Client: A tryptophan sits on a strand in the site my nanobody is meant to bind, on ribosomal protein S11 from Gelidiales.

The target is: MTNINYSKSLLLKVYFQPTNILFTLTFLEGSIVFWTSVGMWKIRGTKKLTLAAIEIALKAIFKKVAQLNCKFLHIELCGFNKNKKTITKLLKSGSTKIRSISDKTSNPHNGCRKKKSRRI

The starting binder is: ELQLVESGGGLVQAGGSLTVSCAASGFTFNIFYDGWSRQAPGKERELVAAIDKRGRTNYADTVKGRFTISRDNAKNTLYLQMNSLKPEDTAMYYCAALKFVRPGGYPNLKEYWGQGTQVTVSG

Predicted structure:
Amino acid sequence: MTNINYSKSLLLKVYFQPTNILFTLTFLEGSIVFWTSVGMWKIRGTKKLTLAAIEIALKAIFKKVAQLNCKFLHIELCGFNKNKKTITKLLKSGSTKIRSISDKTSNPHNGCRKKKSRRI
Amino acid sequence: ELQLVESGGGLVQAGGSLTVSCAASGFTFNIFYDGWSRQAPGKERELVAAIDKRGRTNYADTVKGRFTISRDNAKNTLYLQMNSLKPEDTAMYYCAALKFVRPGGYPNLKEYWGQGTQVTVSG
Repeated sequence: MTNINYSKSLLLKVYFQPTNILFTLTFLEGSIVFWTSVGMWKIRGTKKLTLAAIEIALKAIFKKVAQLNCKFLHIELCGFNKNKKTITKLLKSGSTKIRSISDKTSNPHNGCRKKKSRRI
Repeated sequence: ELQLVESGGGLVQAGGSLTVSCAASGFTFNIFYDGWSRQAPGKERELVAAIDKRGRTNYADTVKGRFTISRDNAKNTLYLQMNSLKPEDTAMYYCAALKFVRPGGYPNLKEYWGQGTQVTVSG
């Protein structure tokens, strides 16, 4: 019988890109729960990320977090986008379960560097 | 370069079943996260099923217990088995995949999805 995951913690990774922002929600061990992007919610015909699309994407994230009734939410930010400050502010206000928010843009985890290879 | 092509959509009666599939070319499923989204006219797109590289799955509450996502690595194909279909399941169904933009594990992802396949549930 599958149990509710109320005792598990979730990890939200936010990938900032110049023209999009992706969100992946996983359990800490990496199993997928959900993902979305601001591009998925864009108002048709616009080339820019709008505040409305950002809010819709974040609402989808927090709805899923609430449905799982997890113990803690950990957030990792990576990359740069002009909306990063706004999104960080919205993330901080969006859930009472946030345990940590960290920015991994400038400090990739140790051992992440790979040998450079020539592209063919 | 990278293409996702859905198929298997169609008209089905309420209570019926349907399998949609998605063939990928230019990349391989089972690398990161794969999934299915749907969008009905006038409604927001909804991710209904996701599967990770180890085969672990998750579903939207609206389809849990009725839909099953699976992946055939030999055919590089993603499936969504839909049972006990309801009229509210009527939507365009899109397969989707997350792919790293730069090889070597840098944390930047790009979302790809296909053109979609229509599923219409009557009754």

Consultant: That is target W35, which meets binder Y33, L47, A96, L98 and E111. Numbering runs sequentially along each chain, not by an antibody scheme. All structures and binding effects here are predicted rather than measured. Each step compares a binder substitution with the baseline, the best design so far.

Client: Does binding get worse or better with D to F at position 52?

Consultant: Neither, the predictions suggest. In CDR2, the aspartate grazes target G30, S31 and I32, while phenylalanine rests against I32. The binder shifts, gaining contacts such as its Y106 with target C78 but losing others, including its Y33 hydrogen bond to the target G30 backbone. These may cancel out, and the baseline stays.

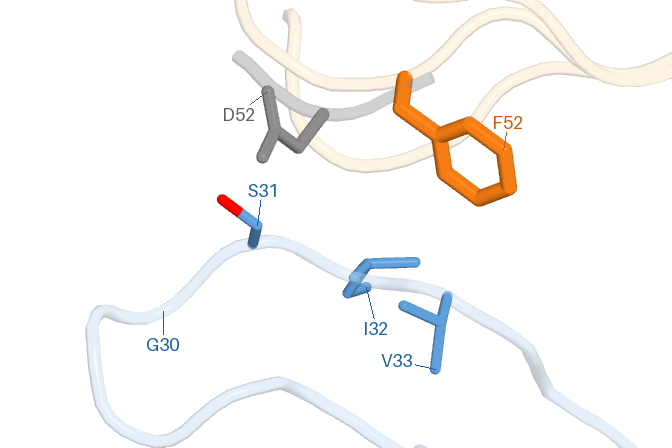
D to F at position 52, with the old side chain gray, the new one orange, and target G30, S31, I32 and V33 blue. Here and below, any dashes link polar atoms that lie close in one sampled model; the discussion ignores those that don't recur across predictions.

Client: If I to F at position 51 is the only difference, does binding remain the same?

Consultant: No, it is predicted to decrease. The isoleucine only brushes target I32. With phenylalanine, the binder cannot be placed reliably, so the cause is unclear.

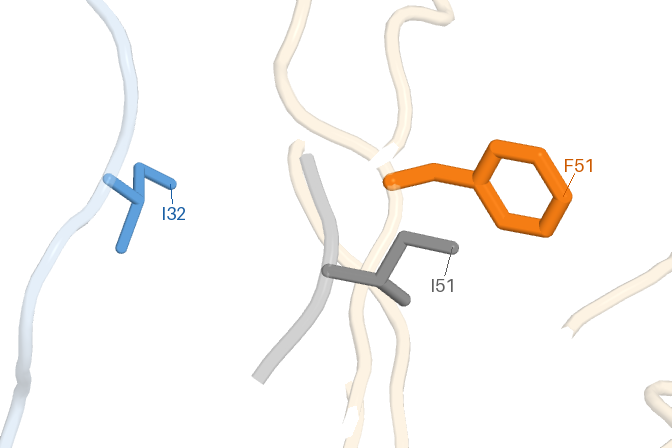
I to F at position 51, with target I32.

Client: Which way does binding move with P to I at position 103?

Consultant: Upward: predicted binding improves. This CDR3 proline has no lasting target contact, whereas isoleucine lies against target Q17. Binder N108 also gains contact with target Y15 and a hydrogen bond to the F16 backbone. Removing proline's constraint may let the loop settle closer. This becomes the baseline.

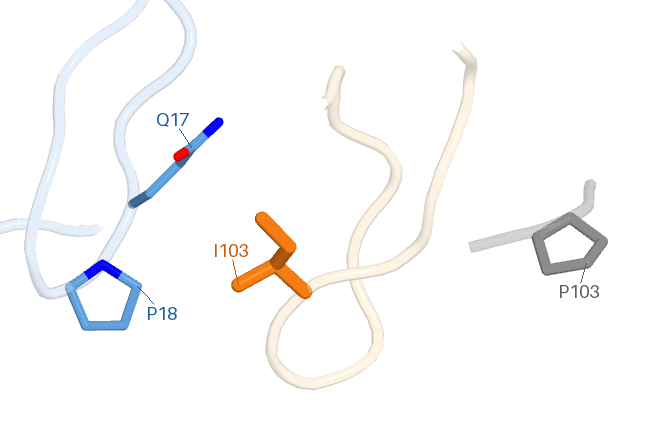
P to I at position 103, with target Q17 and P18 and the old binder laid onto the new pose.

Client: Is L to N at position 109 likely to hurt the interaction?

Consultant: Yes, it is expected to hurt badly. This CDR3 leucine nestles against target Y15 and L22, and its backbone hydrogen-bonds to Q17. Asparagine yields no trustworthy arrangement of the complex, plausibly because a polar amide suits that greasy patch poorly.

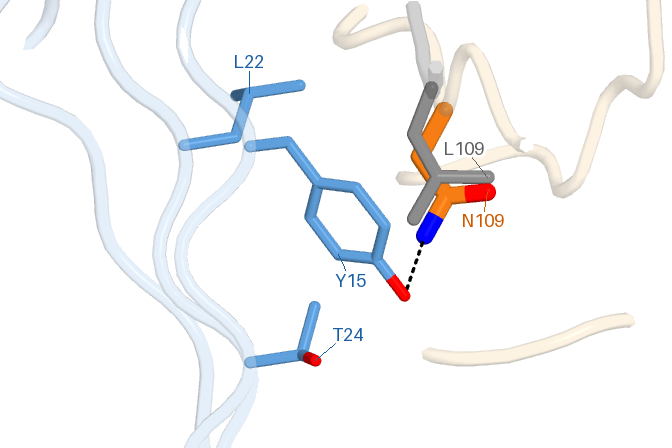
L to N at position 109, with target Y15, L22 and T24.

Client: Is binding worse or better with P to D at position 107?

Consultant: Worse, by prediction. In CDR3, proline skims target C78, and aspartate skims Y15 and C78. Elsewhere, binder Y33 loses target T26 and binder A50 loses target I32, so this proline may help through loop shape.

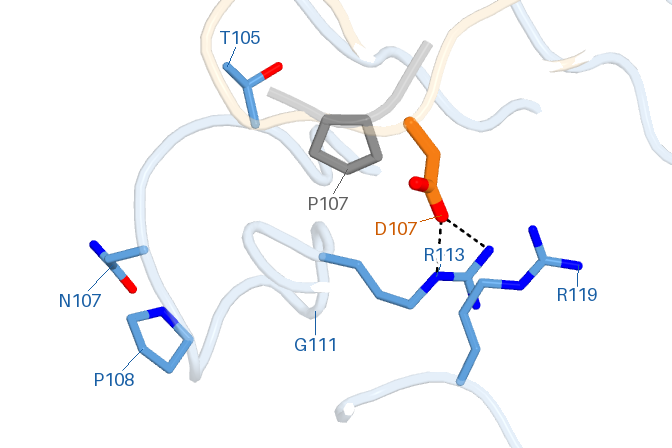
P to D at position 107, with target T105, R113 and R119 among the residues drawn.

Client: With only E to A at position 111, does binding hold steady?

Consultant: No, computed binding decreases. The CDR3 glutamate contacts target L22 and hydrogen-bonds to W35 and S37. Alanine still touches target W35 but cannot make those side-chain bonds, and the reshuffled contacts elsewhere apparently fail to compensate.

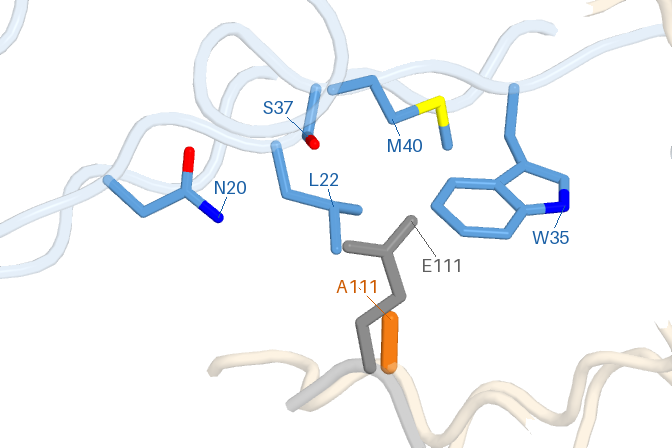
E to A at position 111, with target N20, L22, W35, S37 and M40.

Client: What is the direction for I to R at position 51?

Consultant: Upward: modelled binding improves, and this step gives the new baseline. Arginine brushes target I32 just as isoleucine does, and binder Y33 loses target T26. The contacts explain neither the gain nor why phenylalanine fares so differently here.

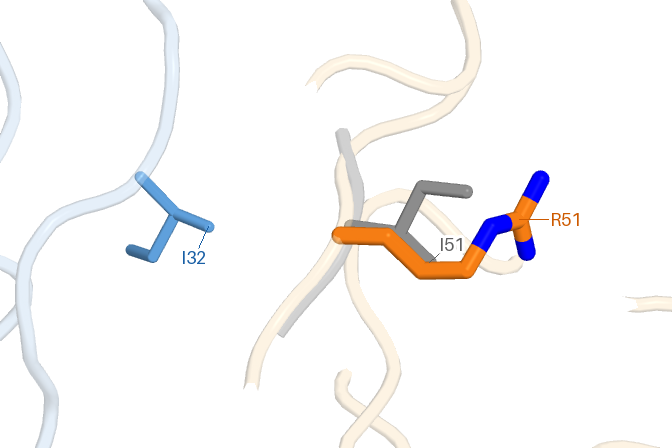
I to R at position 51, with target I32.

Client: Does F to E at position 32 hurt?

Consultant: No, it is predicted to help, and it is carried forward. Neither side chain at this CDR1 position holds a steady target contact, but binder E111 trades contact with target L22 for a hydrogen bond to N20. The benefit may be indirect, or reflect longer-range attraction to target R113 and K115.

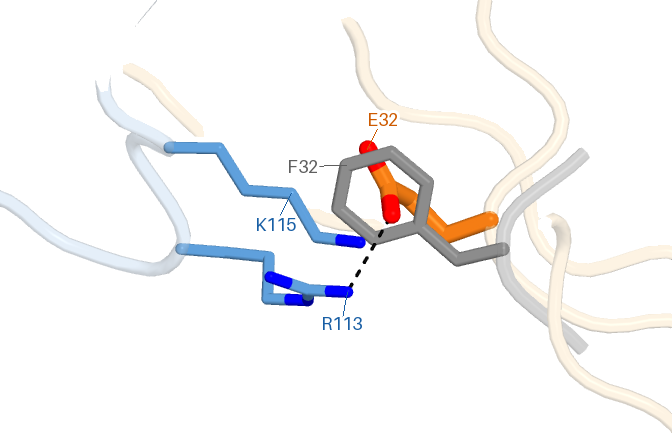
F to E at position 32, with target R113 and K115.

Client: Is K to Y at position 53 worse or better?

Consultant: Most likely neither, as modelled. The CDR2 lysine has no stable partner, while tyrosine leans on target K115. Binder F100 and P107 also reach target K114 and R113, respectively. The added contacts bring no clear advantage, so lysine stays.

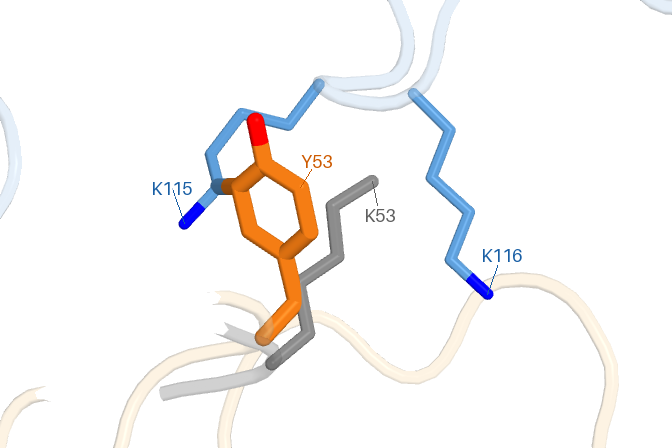
K to Y at position 53, with target K115 and K116.

Client: Does binding remain the same with just N to D at position 108?

Consultant: No, it is predicted to fall sharply. Asparagine touches target Y15 and hydrogen-bonds to Q17 and the F16 backbone, while aspartate retains only Q17. Though similar in shape, aspartate is charged and lacks the amide's hydrogen-bond donor, which probably costs the backbone bond.

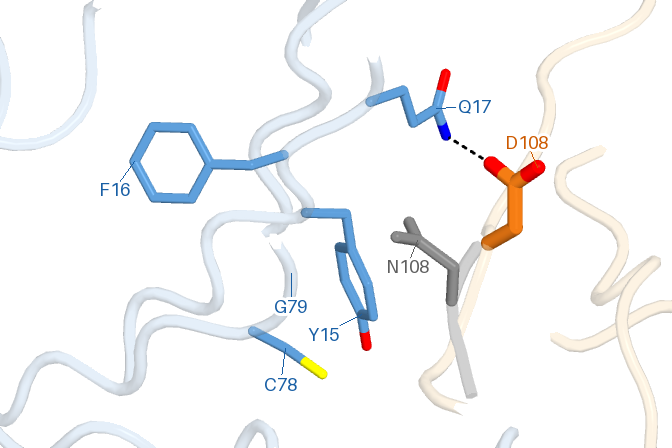
N to D at position 108, with target Y15, F16, Q17, C78 and G79.

Client: Which way does D to M at position 34 move binding?

Consultant: No real change is predicted. Both side chains at this CDR1 position only graze target W35, so swapping charge for a hydrophobic chain seems to buy little. The baseline stands.

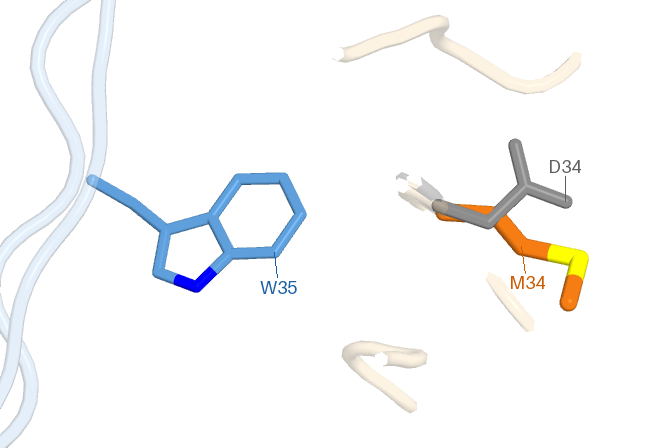
D to M at position 34, with target W35.

Client: Is K to M at position 110 likely to do harm?

Consultant: Yes, expected binding weakens. The CDR3 lysine lightly touches target Q17 and L22, and methionine only Q17, while binder E111 regains target L22. Losing the charge may matter, but these contacts offer no clear explanation.

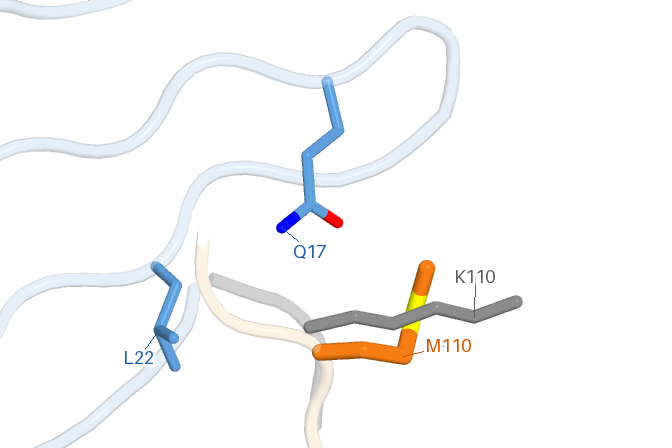
K to M at position 110, with target Q17 and L22.

Client: Does G to R at position 35 make binding worse or better?

Consultant: Far worse, in the predictions. The CDR1 glycine scarcely reaches target W35, whereas arginine presses against it and hydrogen-bonds to its backbone. But binder L47 loses target F34 and W35, and binder A50 loses target I32. The bulky side chain probably wedges these hydrophobic surfaces apart.

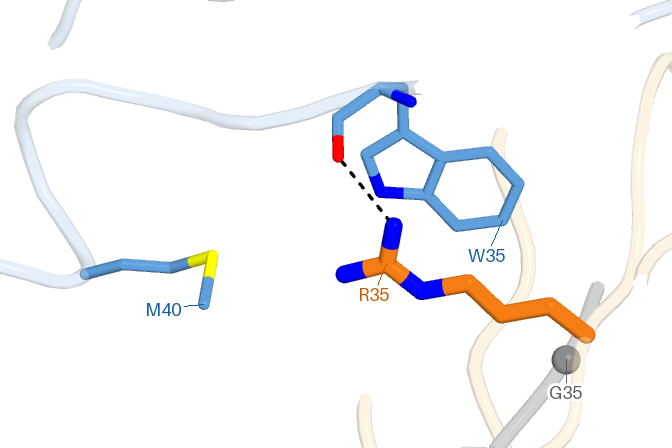
G to R at position 35, with target W35 and M40.

Client: If the only substitution is D to Y at position 34, is binding unchanged?

Consultant: Yes, it is computed to stay about the same. Tyrosine, like aspartate and methionine, merely skims target W35, though binder E111 regains target L22. The position appears tolerant, and aspartate stays.

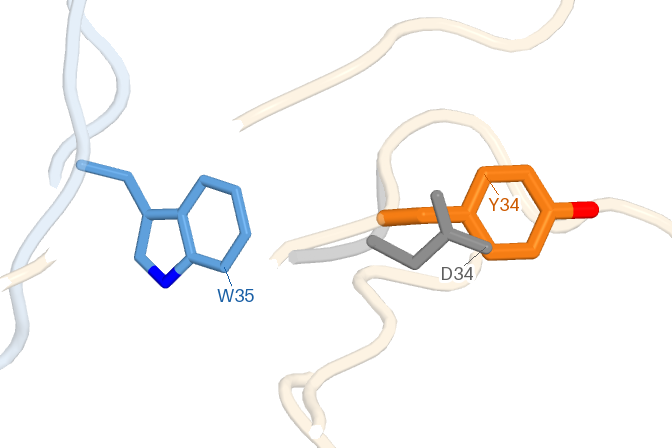
D to Y at position 34, with target W35.

Client: In which direction does Y to L at position 33 take binding?

Consultant: Downward: predicted binding deteriorates. This CDR1 tyrosine spans target T26, I32 and W35. Leucine keeps I32 and picks up T24 but loses T26 and W35. The broad ring seems to cover this surface better, even though the variant adds contacts through binder F100 and E111.

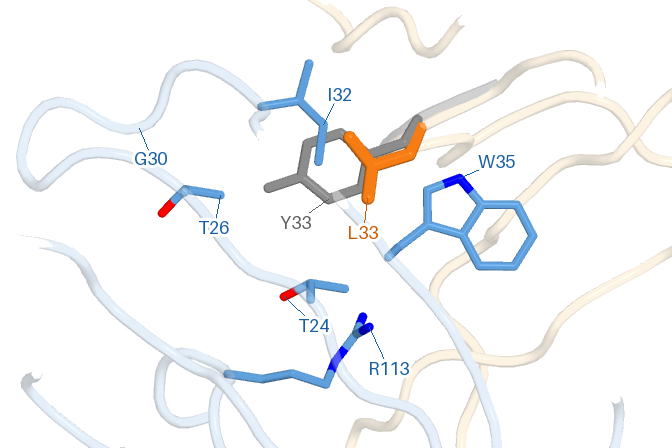
Y to L at position 33, with target T24, T26, I32 and W35 among the residues drawn.

Client: Is R to S at position 54 likely to hurt?

Consultant: No, the modelled interaction stays much the same. The CDR2 arginine only brushes target E29, and serine makes no lasting contact, so there is apparently little to lose. The baseline keeps arginine.

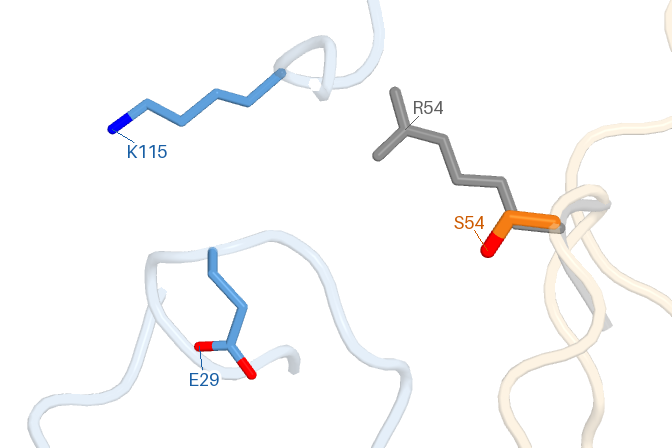
R to S at position 54, with target E29 and K115.

Client: Which design ranks best overall?

Consultant: The one combining P to I at position 103, I to R at position 51 and F to E at position 32. It is predicted to bind far better than the start, with a confidently modelled interface.

Its sequence is: ELQLVESGGGLVQAGGSLTVSCAASGFTFNIEYDGWSRQAPGKERELVAARDKRGRTNYADTVKGRFTISRDNAKNTLYLQMNSLKPEDTAMYYCAALKFVRIGGYPNLKEYWGQGTQVTVSG

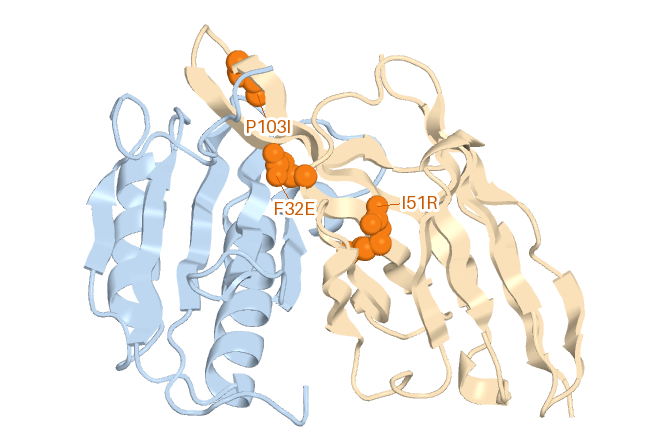
The whole final complex, with the target pale blue, the binder pale orange, and side chains that differ from the start as orange spheres.

Client: What does this target want from a binder?

Consultant: The predictions favor hydrophobic cover around target I32, F34 and W35, supplied by binder L47, A50 and L98 and an aromatic ring at position 33. Glycine at binder position 35 seems to leave room for that fit.

They also favor a CDR3 fitted along the target's strands: hydrophobic L109 against target Y15 and L22, I103 against target Q17, the N108 amide bonded to target Q17 and the F16 backbone, and the E111 carboxylate bonded to target N20 and S37. Binder E32, R51, P107 and K110 are preferred for less evident reasons, while positions 34, 52, 53 and 54 tolerate the substitutions tried.

In the binder, the predictions argue against phenylalanine at 51, leucine at 33 and alanine at 111. They argue most strongly against a polar amide at 109, an acid at 108, and a bulky arginine at 35, whose new hydrogen bond comes with a loss of neighboring hydrophobic contact.